Researcher: Which surface does this antibody Fv cover on its target, ribonuclease P protein component 1 from Euryarchaeota?

The target: MSARKILAVLRSGIIGKEVEVLASPDPSLIGVRGEVIDETRKTLKILRGSKAVVLAKENVVLLIDGLRVDGKLLLGRPEERLKKRYRI

The starting binder: VH: QVQLVQSGAEVKKPGSSVKVSCKASGGILRYYFISWVRQAPGQGLEWMGGIFHFLDITNYAQKFQGRVTITADESTSTAYMELSSLRSEDTAVYYCARSILTVTPSGTLTLIALDIWGQGTTVTVSS VL: QSALTQPASVSASPGQSITISCTGTSSDIGRSNYVSWYQQHPGKAPKLLIFDEMPRQSGVSHRFSGSKSGNTASLTISGLQAEDEADYYCSSSAGNLRLVFGTGTKVTVL

In silico complex, binder last:
């Protein structure tokens, strides 16, 4: 499976996936990890234990399935993202 | 919090083998590229190889090809590195580490950093 | 793949800035946007300071910054503090899911 196909699958929807914040302008968010439980056009909600944490997609770099993913690639809802052309 | 915990120190004779374990907790080992790095006394870091169970990939540095075997057991969340035909020069601290990967603009999967490290396992090879 | 070249040692007084070079070739640093830096205190495992030329790992001070030009990457430590006394290693992708480390630099705080 090519690396491009893996990234395309992640961009189609990530609810239920474990994510970790690799980079953020808010240093308190770096290293935060959890399962994605909700996704809006601009945010991800992750569950860290019993507590929810909201991430702004445009501001974070994430680790998902071992891959560094710039959160800007996840902007929009999955159905909208599938209709867009993206530069990788 | 993801942690990597390694097996304890080993003393080995030349010509034997050593197998070091690396247990991942707080995460899913299948989705981690686990690298192995060694450091001889007073020397620098040396990448030995790694395994990415999710994509069924195992890579070795050329220097260690033929002597190192890296495996993973998803059910116990443990990666292993086995080094055979030990010599005194193999005396070192051996680390496992989680690797961060990215997709380059050309579509190539690339290893870019080692962000979480085990505590190290000292292997001493002496006659 | 040969190790990346770093100076063996660098020293400065508290409060000063230092720069550690990491020189490779057009087949590693010269082609890669992905240089990483590690700090290692005596008897401890290395710690990732910077990847992707950004000082954004958890717990890493903004005093650490990375840059790259041609076949050379640099780590700058500003406002040097006693706890910065350690060994520092760079790394670069070596293609085909392989990594190569630099030779290491001992930083001494005077």
């Amino acid at each position: 499976m090519s690396a491009r196909k893996i990234l395309a699958v992640l961009r189609s929807g990530i609810i239920g996936k474990e994510v970790e914040v690799l980079a953020s302008p808010d240093p308190s968010l770096i290293g935060v990890r959890g399962e994605v439980i909700d996704e809006t056009r601009k945010t991800l909600k992750i569950l860290r234990g019993s507590k929810a944490v909201v991430l702004a997609k445009e501001n974070v770099v994430l680790l998902i399935d071992g891959l560094r993913v710039d959160g800007k690639l996840l902007l929009g809802r999955p159905e909208e993202r599938l209709k867009k052309r993206y530069r990788i | 919090q993801v942690q990597l915990v390694q097996s304890g120190a080993e003393v080995k004779k030349p010509g034997s083998s050593v197998k070091v374990s690396c247990k991942a907790s707080g995460g899913i080992l299948r989705y981690y590229f686990i690298s192995w790095v060694r450091q001889a006394p007073g020397q620098g870091l040396e990448w030995m190889g790694g395994i990415f169970h999710f994509l069924d990939i195992t890579n070795y540095a050329q220097k260690f090809q033929g002597r190192v075997t890296i495996t993973a057991d998803e059910s116990t969340s443990t990666a292993y590195m086995e080094l055979s035909s030990l010599r005194s020069e193999d005396t070192a601290v051996y680390y496992c580490a989680r690797s961060i990967l990215t997709v380059t603009p050309s579509g190539t999967l690339t290893l870019i950093a080692l962000d979480i490290w085990g505590q190290g396992t000292t292997v001493t090879v002496s006659s | 793949q040969s190790a990346l070249t770093q100076p063996a040692s660098v020293s400065a007084s508290p409060g000063q800035s230092i720069t550690i070079s990491c020189t490779g070739t057009s087949s590693d640093i010269g082609r890669s946007n992905y240089v990483s830096w590690y700090q290692q205190h005596p008897g401890k495992a290395p710690k990732l300071l910077i990847f992707d030329e950004m000082p954004r790992q958890s717990g890493v001070s903004h005093r650490f910054s990375g840059s790259k030009s041609g076949n050379t990457a640099s780590l700058t430590i500003s406002g040097l503090q006693a706890e910065d006394e350690a060994d520092y290693y760079c790394s670069s992708s070596a293609g085909n899911l392989r990594l190569v480390f630099g030779t290491g630099t001992k930083v001494t705080v005077l």

Modeller: It covers the N-terminal helix and neighbouring strands, including the loop at D65 and G66 and the strand bearing R68. Target residues have no prefix, while H: and L: mark the binder's heavy and light chains, each numbered sequentially. All structures and binding effects here are computed, not measured.

At the start, H:L101 in CDR-H3 forms backbone hydrogen bonds with G66 and R68. H:V103 and H:L109 rest against A3, and L:D52 makes a salt bridge with R68.

Researcher: Does H:S99→W + H:T108→N outperform the starting design?

Modeller: No, it is predicted to underperform badly. H:S99 originally grazes G66 and H:T108 grazes A3, but the variant has no reliable placement. Tryptophan may be too bulky beside the paired backbones.

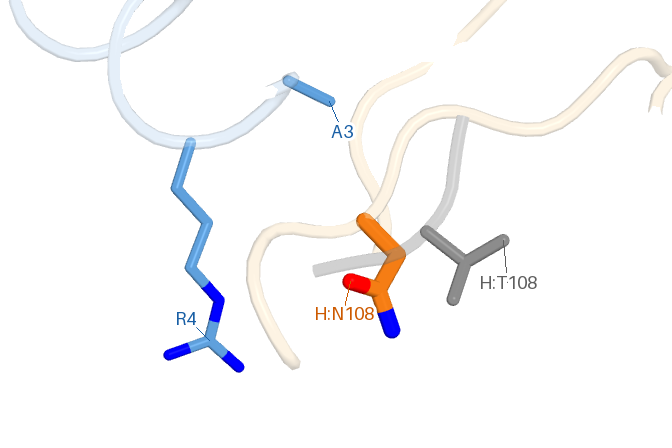
H:T108→N is overlaid on the earlier pose near A3 and R4, with the old side chain gray, the new orange and target residues blue. Dashes in these pictures mark polar contacts in a single prediction; the text counts only contacts that most of the models share.

Researcher: What is the expected outcome of H:S99→R + H:D115→I?

Modeller: Binding is likely much impaired. Removing H:D115 from beside the like-charged E20 looks attractive, yet no dependable pose emerges. Crowding at H:99 could outweigh any relief, or the aspartate could support the loop's shape.

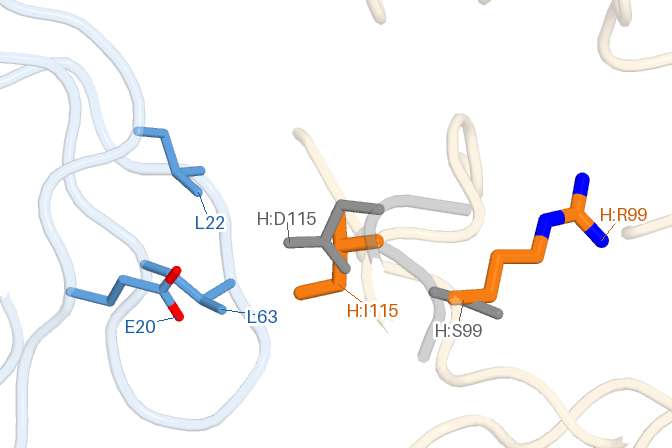
H:S99→R + H:D115→I is shown with E20, L22 and L63.

Researcher: Before I order L:R56→F + L:Q57→M, does it hurt binding?

Modeller: No, it is predicted to be essentially neutral, so the start remains the working design. L:F56 settles against L22, which the arginine only skims, and L:M57 brushes L22 and I30. Packing on R68 passes from H:T102 to L:F51. The added hydrophobic contact brings no evident benefit.

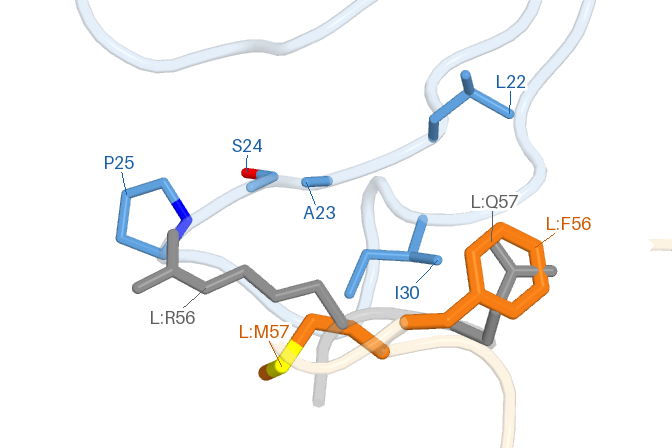
L:R56→F + L:Q57→M is shown with L22, A23, P25 and I30.

Researcher: Does the antibody bind better with H:F52→R + H:S99→D?

Modeller: No, predicted binding is worse. The original residues lightly touch D65 and G66, and the new ones cannot be placed with confidence. An aspartate near the acidic D65 may be unwelcome.

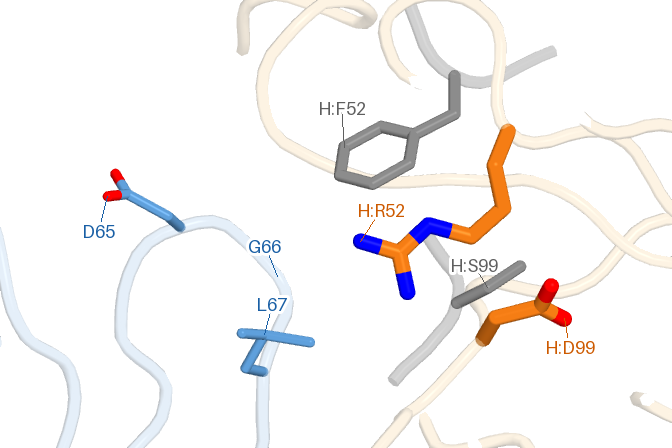
H:F52→R + H:S99→D is shown with D65, G66 and L67.

Researcher: Would you expect H:F52→R + H:P105→N to destabilise the complex?

Modeller: Yes, it is likely to be greatly destabilised. H:F52 only skims D65, as H:P105 does I88, and the variant's pose is uncertain, so contacts explain little. Losing proline might loosen CDR-H3.

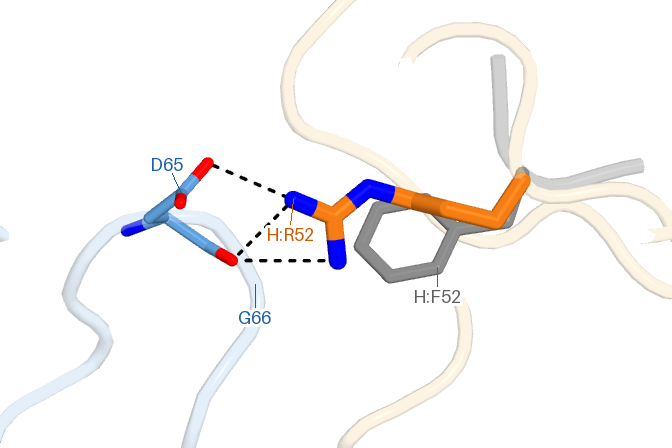
H:F52→R is shown with D65 and G66.

Researcher: Does H:S99→H + H:L109→Q outperform the working design?

Modeller: No, it is modelled as underperforming. H:Q109 trades packing on A3 for a hydrogen bond to S2, and H:H99 finds no lasting partner. Despite new contacts elsewhere, H:V103 leaves A3 and H:L101 loses its bond to G66, while H:R30 nears the like-charged K5. A polar contact may be a poor exchange for hydrophobic cover on the helix.

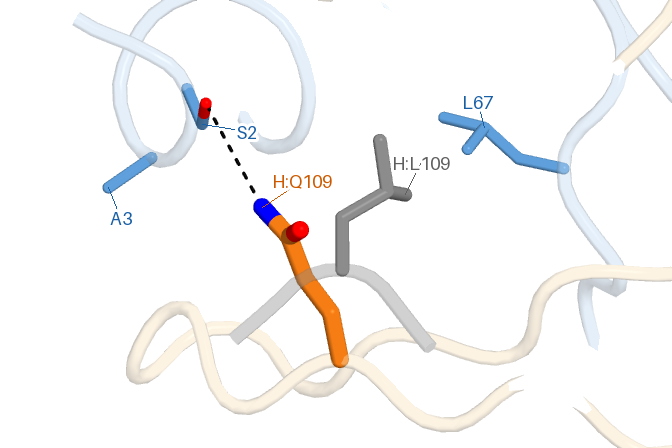
H:L109→Q is shown with S2, A3 and L67.

Researcher: What should I expect from H:Y31→N + H:F54→L?

Modeller: Binding is likely improved, and this becomes the working design. H:N31 keeps the backbone bond to G66 but gives up tyrosine's packing on D65. H:L54 now lies against D65, whereas the phenylalanine has no consistent contact. H:I28 meets E18, H:L101 closes onto G66, and H:T102 switches from packing to hydrogen bonding with R68, though L:F51 leaves L22. The smaller side chains may seat the target loop better, but neither earns the credit alone.

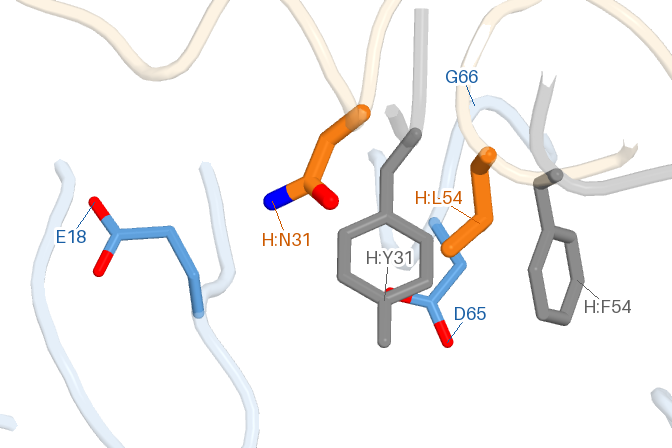
H:Y31→N + H:F54→L is shown with E18, D65 and G66.

Researcher: If I order H:F52→R + H:T104→S, does binding suffer?

Modeller: No, the computed effect is about neutral, and the pair is not kept. H:R52 turns a glancing contact into a hydrogen bond with the D65 backbone, while neither residue at H:104 engages the target. Packing appears on L63 and L22, but the contacts of H:I28 with E18, H:N31 with G66 and H:L54 with D65 disappear, plausibly cancelling the gains.

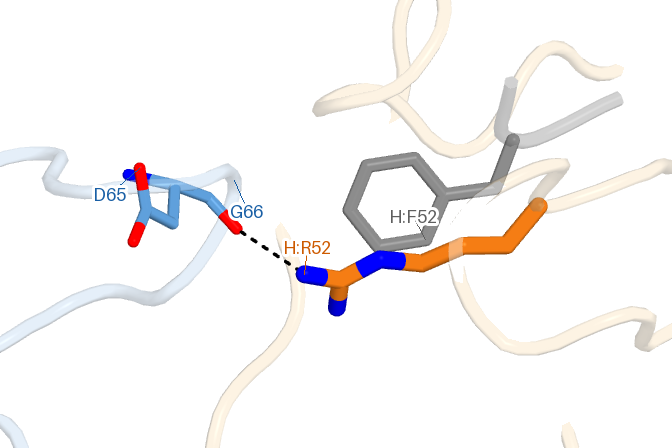
H:F52→R is shown beside D65 and G66.

Researcher: Is binding better with H:I100→A + H:G107→L?

Modeller: No, it is predicted to be far worse, with no trustworthy pose. Alanine probably cannot reproduce isoleucine's packing on L22, and leucine may not fit where glycine skirts A3 and R4. Either could be responsible.

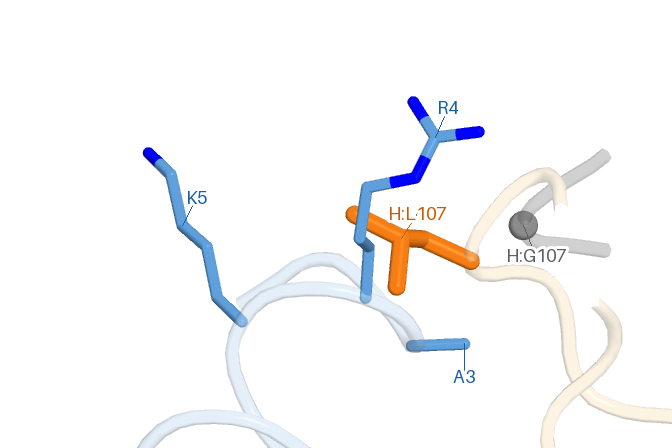
H:G107→L is overlaid on the earlier pose near A3, R4 and K5.

Researcher: Would H:L54→F + H:D115→V destabilise the complex?

Modeller: Yes, severe destabilisation is expected, and the pose is unresolved. The variant removes both the leucine against D65 and the aspartate near E20. Since the starting design accommodates H:F54, suspicion leans toward another hydrophobic replacement of H:D115.

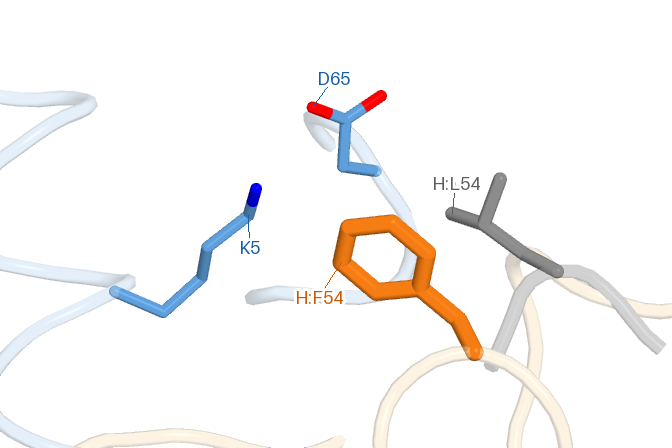
H:L54→F is shown with K5 and D65.

Researcher: Does H:Y32→E + H:L54→V outperform the working design?

Modeller: No, it falls far short in the predictions and has no convincing placement. H:Y32 lies at the edge of E20, R33 and L63, so glutamate there might be repelled by E20. The shorter valine might also fail to reach D65.

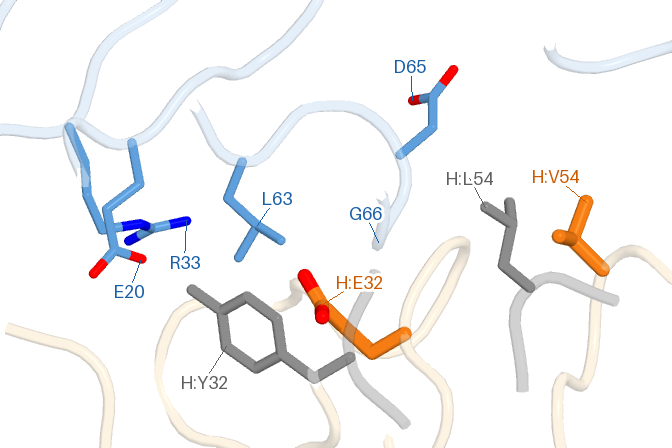
H:Y32→E + H:L54→V is shown with E20, R33, L63 and D65.

Researcher: What is the expected outcome of H:T102→D + H:T104→S?

Modeller: Binding is likely much improved, and both mutations join the working design. H:D102 replaces threonine's hydrogen bond to R68 with a salt bridge, and H:S104 now brushes L7 and L73. The pose shifts, bringing H:N31 and H:Y32 against D65 and H:F52 against I6. Hydrogen bonds from H:G26 to R33 and H:N31 to G66 are lost, as is H:I28's packing on E18. Charge pairing with R68 is the likeliest explanation, although no variant isolates it.

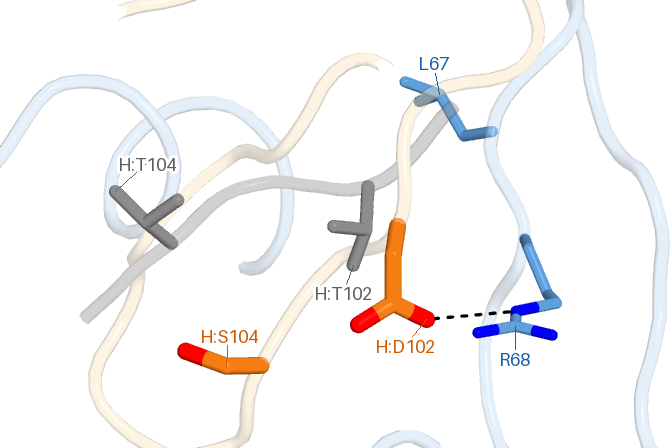
H:T102→D + H:T104→S is shown with L67 and R68.

Researcher: Before H:D102→E + H:T108→L goes on the order sheet, does it hurt?

Modeller: Yes, predicted binding suffers. H:E102 retains the R68 salt bridge, and H:L108 grazes A3 just as threonine does, so the contacts do not explain the drop. Glutamate's extra flexibility is one possible cost.

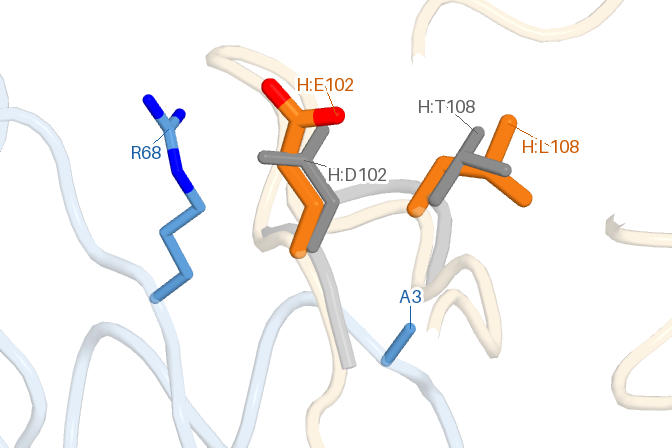
H:D102→E + H:T108→L is shown with A3 and R68.

Researcher: Does it bind better with L:D52→E + L:R56→T?

Modeller: No, modelled binding is about the same, and the working design stands. Either acid at L:52 lies against R68 and forms the salt bridge, while neither residue at L:56 holds a target contact. This approach to R68 seems to tolerate extra length.

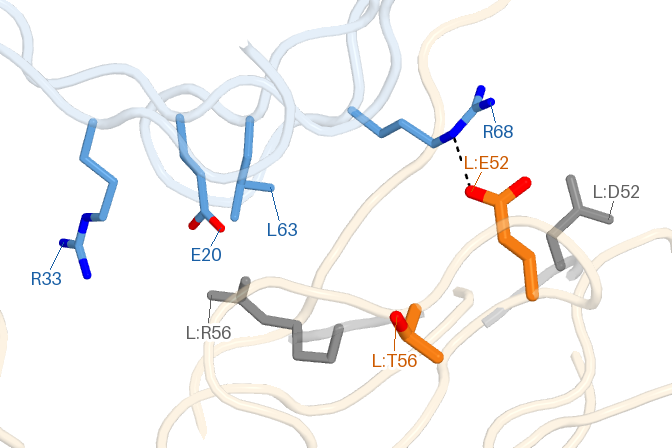
L:D52→E + L:R56→T is shown with E20, R33, L63 and R68.

Researcher: Would you expect H:F52→K + L:Y34→L to destabilise the complex?

Modeller: Yes, the predicted loss is large. H:K52 hydrogen bonds to the D65 backbone but abandons phenylalanine's packing on I6 and L67. H:N31 also leaves D65, H:V103 leaves V69, and H:G107 loses its backbone bond to A3. L:34 only skims R68 either way. The H:F52 ring may matter more in the shifted pose than when arginine replaces it with little net effect, though the light-chain mutation could contribute.

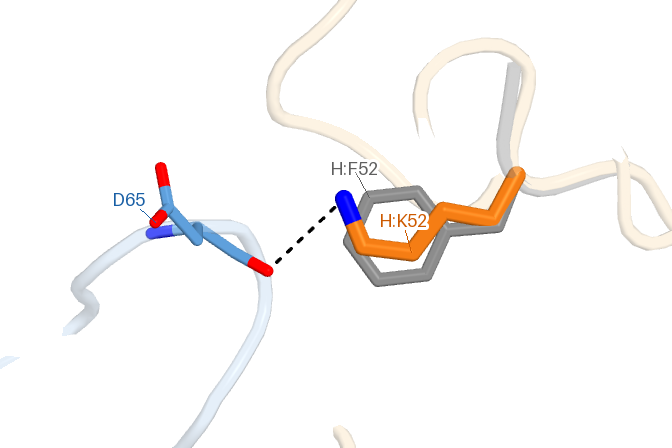
H:F52→K is shown near D65, with the old binder overlaid on the new pose.

Researcher: Which design comes out best overall?

Modeller: The one carrying H:Y31→N + H:F54→L + H:T102→D + H:T104→S. It has a confidently modelled interface and is predicted to bind far better than the start.

Its sequence: VH: QVQLVQSGAEVKKPGSSVKVSCKASGGILRNYFISWVRQAPGQGLEWMGGIFHLLDITNYAQKFQGRVTITADESTSTAYMELSSLRSEDTAVYYCARSILDVSPSGTLTLIALDIWGQGTTVTVSS VL: QSALTQPASVSASPGQSITISCTGTSSDIGRSNYVSWYQQHPGKAPKLLIFDEMPRQSGVSHRFSGSKSGNTASLTISGLQAEDEADYYCSSSAGNLRLVFGTGTKVTVL

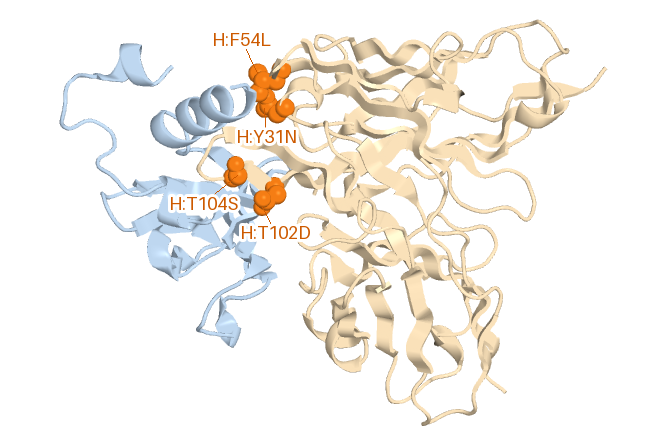
The whole final complex shows the target in pale blue and the binder in pale orange, with mutated side chains as orange spheres.

Researcher: What does this target want from a binder?

Modeller: The predictions favor acids around R68: aspartate at H:102 and either acid at L:52. They favor a CDR-H3 that pairs backbones with G66 and R68 through H:L101 and H:V103, surrounded by hydrophobic packing. That means H:I100 on L63, H:V103 on L7, L67 and V69, H:P105 on L73, H:L109 on A3, and H:F52 and H:L55 on I6. The smaller H:N31 and H:L54 are favored as a pair.

Because the mutations come in pairs, the warnings are tentative. Keep H:99 and H:107 small, and avoid hydrophobic replacements for H:D115 or an acid at H:32. Be wary of surrendering hydrophobic packing on the helix for a hydrogen bond.